A phenylalanine on a strand is the only aromatic residue in this binding site, a surface otherwise made of small, aliphatic and charged side chains. The site belongs to a PAS domain-containing protein from Kordiimonadales, and the sequence used here may be just one domain of it.

Target: MPKNLTFRPLDTSSLSVPRRRLWDLWHKHDGAPDLLDILAADKAFAAKCMIFSFEEGNLSASFVGANIKEREATASGLPKDFIEVYVESHRDFIRQMFARMAATPCGSVGFVERRVVSGQTPVRSRYLCLPIVEADKPVTRFVSVDNGVTYAKAADIPAEKALPTGFTRLTDVSLVRVP

The starting design is a 71-residue minibinder with two helices joined by a loop.

Starting binder: SETREEILQKKADAKATLKRKLKLAPKVIKEMADSGDGYTPKELGDTYDLLRTNLVERHQGFVKRQNKKLE

Here is the predicted structure of the unmutated complex.
Amino acid sequence: MPKNLTFRPLDTSSLSVPRRRLWDLWHKHDGAPDLLDILAADKAFAAKCMIFSFEEGNLSASFVGANIKEREATASGLPKDFIEVYVESHRDFIRQMFARMAATPCGSVGFVERRVVSGQTPVRSRYLCLPIVEADKPVTRFVSVDNGVTYAKAADIPAEKALPTGFTRLTDVSLVRVP
Amino acid sequence: SETREEILQKKADAKATLKRKLKLAPKVIKEMADSGDGYTPKELGDTYDLLRTNLVERHQGFVKRQNKKLE
């Protein structure tokens, strides 16, 4: 069980290019970029993005970038509820994280870890997720970007039992204040 | 506080932005279709429908809030 969801300052000068682009796009649109803003930015950036809703503990995607689609697809395609990509023991943390992000509202940063091949190092990539904040509406939607760069720390990589092949988890998650 | 003229200008700008984005949306969906990234016709159709719905709904909400300022 993840221990803490705590706020940490986001050093925007150290963000990778994809995460900086999302941060800048989010501010350009006063916290409410629409799907067209993401799709029209450029192909490489859109491929790393996802837009989804968090409602009643479920994650439904309205847009899944091509790189995320390729990573998360199974033989049956993409799941209708993206909570299912997360290993079972992690799902309560994910629900709690999004509930806090919606209520505050705030974003989050951390790592996306997925074991694609049994017996191999999981893919590990930095992410940024920001709430879509619209006037007179509760926050239910989010936009995220995955850095696309694999970071592997052998000592930090979970055993196959803790992160089974075909499953995802988030690690080193910090909450990010938004204006 | 905003003047009546500023509020009316914001509404006009929002309408122009909506028209521009509605014209752009099918072009972007076609680019997704032609990308080679494996989007199915259903995914493309669902994305287009959501894009249009979100644009219209957001615009209607914005106009409603501006009209309230004019009361």

Nothing here was measured: every structure and outcome is a computer prediction. Each variant is made from the best design so far and compared with it.

What happens when a glycine in the binder's second helix becomes arginine? The edit is G61R, at a position with no steady target contact. Predicted binding is improved, and G61R is carried forward. The arginine forms salt bridges with the target's E134 and D136, though it also lies near the positive K137. Charge pairing may contribute, but so may simply replacing glycine, a poor helix former.

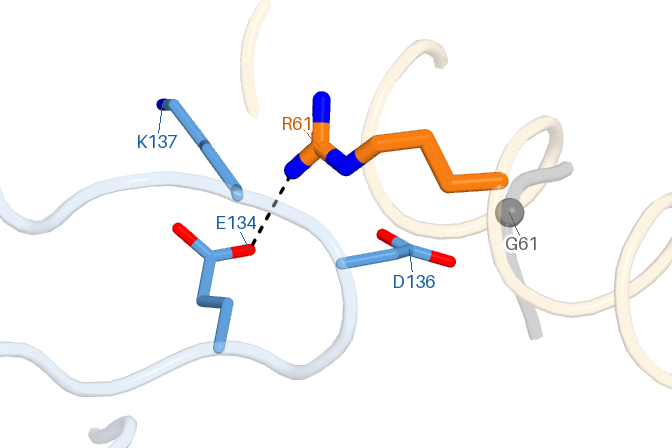
G61R beside the target's E134, D136 and K137, with the old side chain in gray, the new one in orange and target residues in blue. The close-ups each come from a single predicted structure, whose polar contacts are dashed; the discussion ignores those that don't recur across predictions.

How does D37E/Y39L/R58Q fare? In the binder's loop, D37 rests on the target's A66, while Y39 hydrogen-bonds to the backbone of V64 and A66 and leans on K69. The binder's R58 bonds to the backbone of the target's A32 and pairs with D34 and E134. The modelled interaction gets much weaker, and no reliable binding position emerges. Leucine lacks tyrosine's hydroxyl and glutamine lacks arginine's charge, so either loss could be responsible.

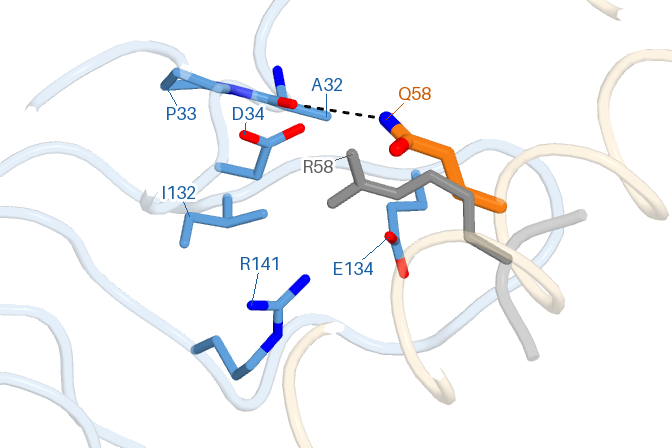
R58Q among the target's A32, P33, D34, E134 and R141.

And L24F/E43F/L51K? The binder's L24 has no steady partner, E43 forms a salt bridge with the target's K69, and L51 sits against the target's L35 and L36. This variant badly underperforms in silico. The binder shifts, leaving F43 against the target's K80 and both F24 and K51 without a lasting contact. Putting a charge against two leucines is probably costly, although the lost salt bridge could matter too.

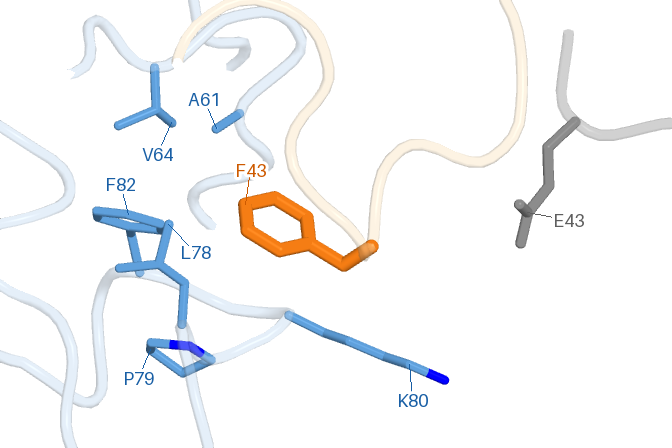
E43F with the target's L78, P79, K80 and F82, the old binder laid onto the new pose.

What does A25Y/L51K/R65W do? The binder's A25 touches the target's L36, L51 lies on L35 and L36, and R65 contacts A135 and pairs with D136. Predicted binding is sharply reduced, with no trustworthy pose to inspect. Lysine at 51 is again a suspect, but the variant also adds two bulky rings and gives up a salt bridge.

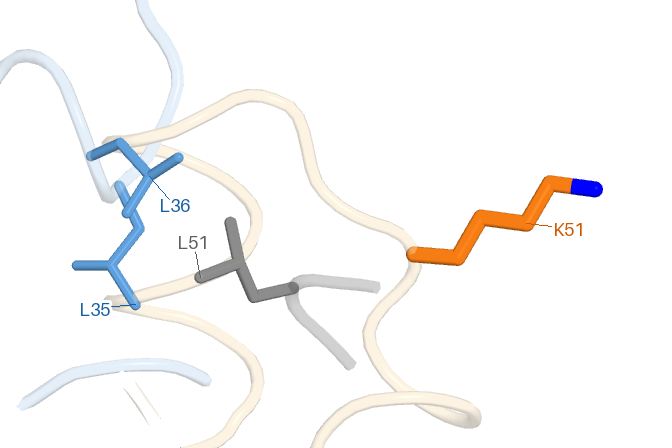
L51K near the target's L35 and L36, the variant laid onto the earlier design's pose.

What if hydrophobic residues are exchanged for others, as in M32L/L51A/L55F? In the best design so far, M32 meets the target's phenylalanine, F63, while L51 covers the target's L35 and L36 and L55 rests on its D34. The modelled interaction weakens greatly. The binder's L32 now contacts the target's L39 instead, A51 only grazes L35, and F55 reaches D34 and L36. Alanine seems too small to cover the leucine pair, though its effect cannot be separated from the other edits.

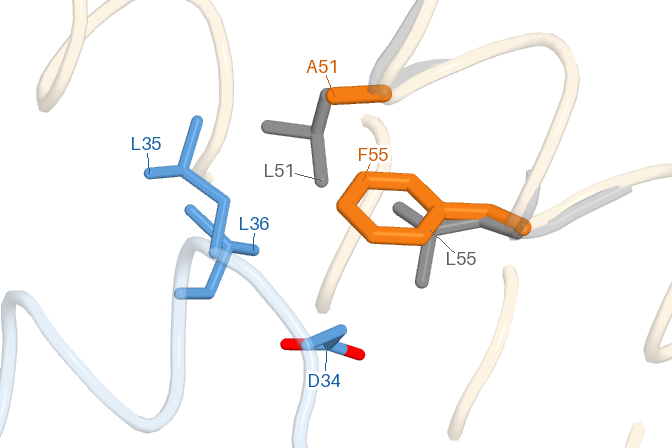
L55F and L51A beside the target's D34, L35 and L36.

Where does N54D/R58K/Q60I lead? The binder's N54 brushes the target's R141, R58 engages A32, D34 and E134, and Q60 has no regular contact. The variant underperforms in silico. D54 gains a salt bridge with R141 and I60 finds no partner. K58 keeps the backbone hydrogen bond to A32 but loses the salt bridges, suggesting that lysine's compact amine cannot span the partners that arginine's broad guanidinium reaches.

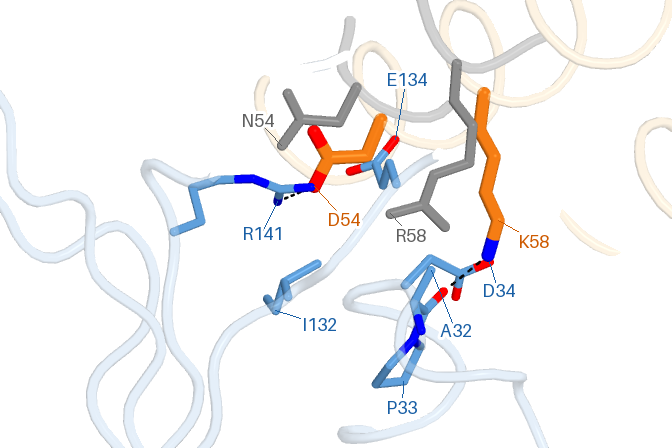
R58K and N54D with the target's A32, D34, E134 and R141.

How about E43A/N54D/R58L? The binder's E43 pairs with the target's K69, N54 lies just within reach of R141, and R58 binds the A32 backbone and the acidic D34 and E134. Predicted binding falls steeply, and the binder cannot be placed with confidence. Alanine and leucine can make neither salt bridges nor side-chain hydrogen bonds, so the likely cost is losing polar anchors in separate parts of the site.

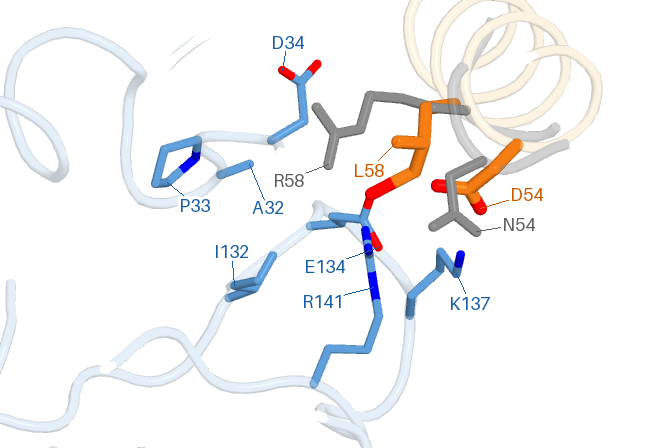
R58L and N54D with the target's A32, D34, E134 and R141.

What comes of Y39D/E43L/L51K? The binder's Y39 bonds to the backbone of the target's V64 and A66, E43 pairs with K69, and L51 contacts L35 and L36. In silico, this variant falls far behind. The binder moves: D39 merely skims the target's L78, while L43 and K51 hold on to nothing steadily. Each edit changes the chemistry of an existing contact, and no single one can be blamed.

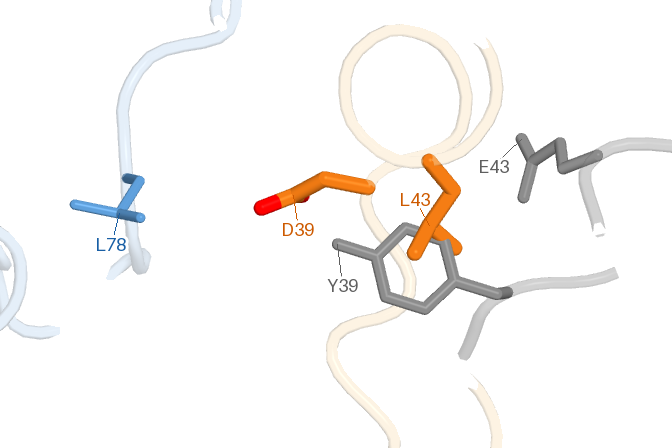
Y39D and E43L with the target's L78, the old binder laid onto the new pose.

What is the effect of V28F/T47L/N54D? The binder's V28 sits on the target's L36 and L39, T47 lightly touches L35 and S62, and N54 grazes R141. The modelled interaction gets stronger, so these edits join G61R. F28 extends its contact to the target's A40, and L47 settles on F63. D54 pairs with R141 and hydrogen-bonds to the backbone of L35, despite lying near the negative D34 and E134. Fuller hydrophobic coverage and the new polar bonds are both plausible causes, and the credit belongs to the set.

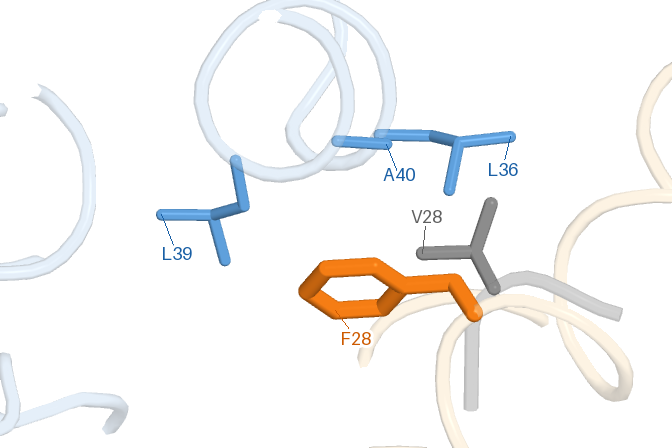
V28F beside the target's L36, L39 and A40.

Does L24M make a difference? The binder's L24 is only in faint contact with the target's L36. Predicted binding is essentially unchanged, and the edit is not kept. Methionine does lie against L36, but that contact is perhaps too peripheral to count for much.

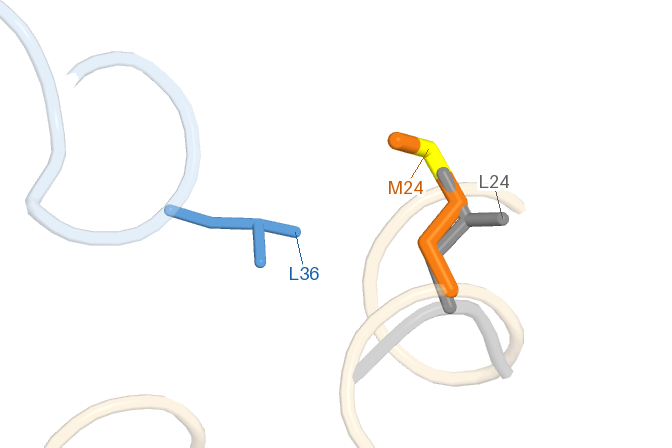
L24M next to the target's L36.

What about R58P alone? The binder's R58 now hydrogen-bonds to the backbone of the target's A32 and P33, rests against D34 and forms a salt bridge with E134. The modelled interaction becomes far weaker. Proline hardly reaches E134 and makes none of those bonds. This isolates position 58, but proline also disrupts helices, so the drop may reflect backbone strain as well as the missing arginine.

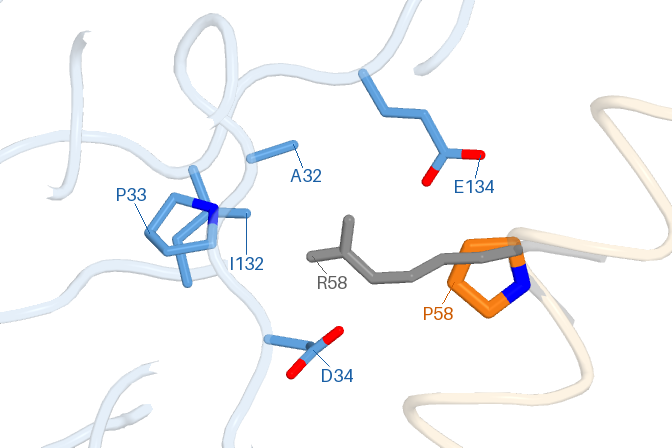
R58P among the target's A32, P33, D34 and E134.

How do the chemically similar residues of F28Y/D37E/R58K compare? The binder's F28 covers the target's L36, L39 and A40, its D37 touches A66, and R58 engages the stretch from A32 to D34 along with E134. Predicted binding is reduced. Y28 and E37 keep their predecessors' contacts, whereas K58 retains only the bond to A32. That points to the lysine again, though a cost from the other edits cannot be excluded.

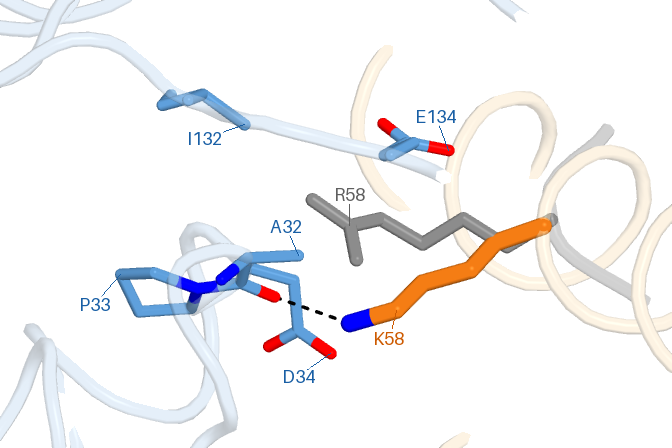
R58K with the target's A32, P33, D34 and E134.

What happens if a loop side chain is removed with D37G? The binder's D37 rests on the target's A66. The variant performs about equally in silico, and the aspartate stays. Glycine only brushes A66 and K69, which suggests that this side chain contributes little.

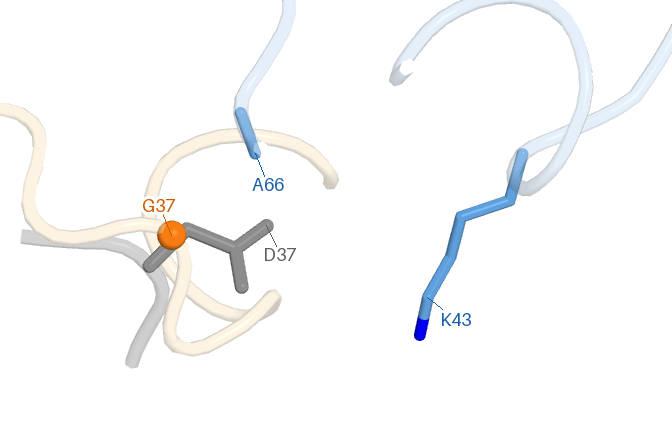
D37G near the target's K43 and A66.

And A25L, in the first helix? The binder's A25 just grazes the target's L36. This variant outperforms the best design so far in silico and is carried forward. Yet the leucine makes no steady target contact. Elsewhere, the binder's M32 gains the target's A46, and Y39 gains F63 while letting go of V64 and K69. The binder's K21 also stops leaning on L36. These contacts offer no clear explanation for the gain.

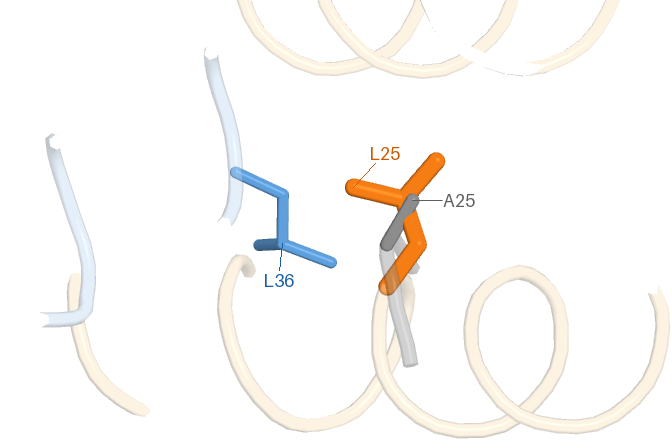
A25L beside the target's L36.

What does reversing a charge with R61E do? The binder's R61 pairs with the target's E134 and lies against K137. The modelled interaction holds about level, and arginine is retained. E61 barely reaches K137, and the binder's R58 also loses its salt bridge to E134. Positive charge at 61 therefore looks dispensable here, and the earlier gain may have owed more to replacing glycine.

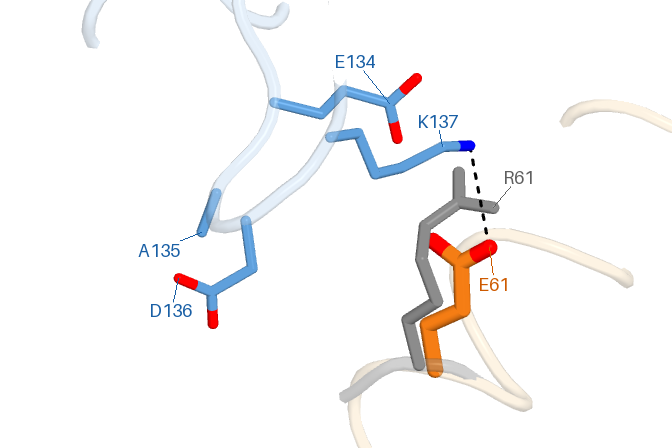
R61E with the target's E134, A135, D136 and K137.

How does L50H fare? The binder's L50 lies against the target's L35 and S62. Predicted binding is reduced, so the leucine stays. Histidine keeps S62 but loses L35, and the binder's M32 and Y39 give up their contacts with A46 and F63, respectively. A polar ring is probably a poorer partner for the target's leucine.

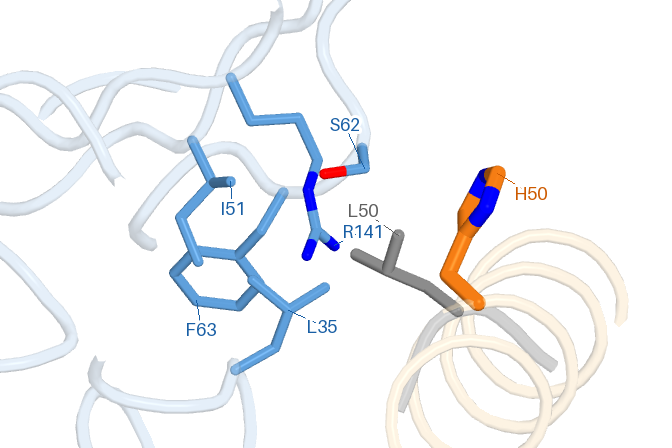
L50H among the target's L35, I51, S62, F63 and R141.

The best design overall carries A25L/V28F/T47L/N54D/G61R. Its predicted binding is greatly improved over the start, and its interface is modelled with confidence.

Final binder: SETREEILQKKADAKATLKRKLKLLPKFIKEMADSGDGYTPKELGDLYDLLRTDLVERHQRFVKRQNKKLE

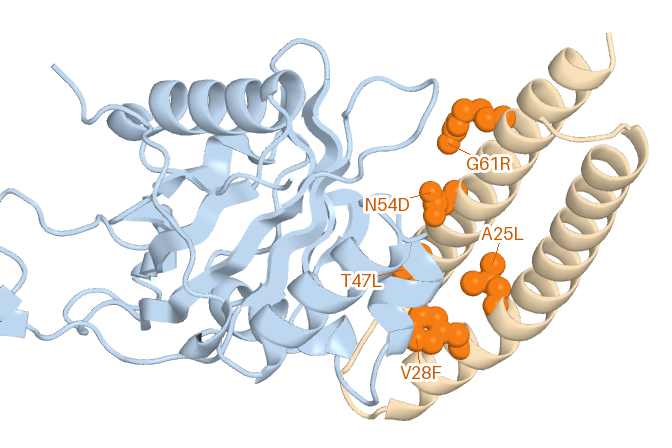
The whole final complex, with the target in pale blue, the binder in pale orange and side chains that differ from the start as orange spheres.

For this target, the predictions favor a hydrophobic center bordered by polar contacts. In the center, the binder's F28 covers the target's L36, L39 and A40, its L50 and L51 cover L35 and its neighbors, and its M32, Y39 and L47 gather on F63. Leucine is also favored over alanine at binder position 25, for reasons that remain unclear.

At the border, the predictions favor arginine at 58, facing the target's A32 and P33 backbone and E134, since every variant replacing it loses ground. The best design also has D54 opposite the target's R141, E43 opposite K69 and R65 opposite D136, and Y39 bonding to the A66 backbone, though none of these is tested alone. Binder positions 24, 37 and 61 look more tolerant, with glycine less favored at 61.

The predictions argue against proline at 58 and histidine at 50. On the weaker evidence of combined edits, they also discourage lysine, glutamine or leucine at 58, lysine or alanine at 51, and giving up the tyrosine at 39 or the glutamate at 43.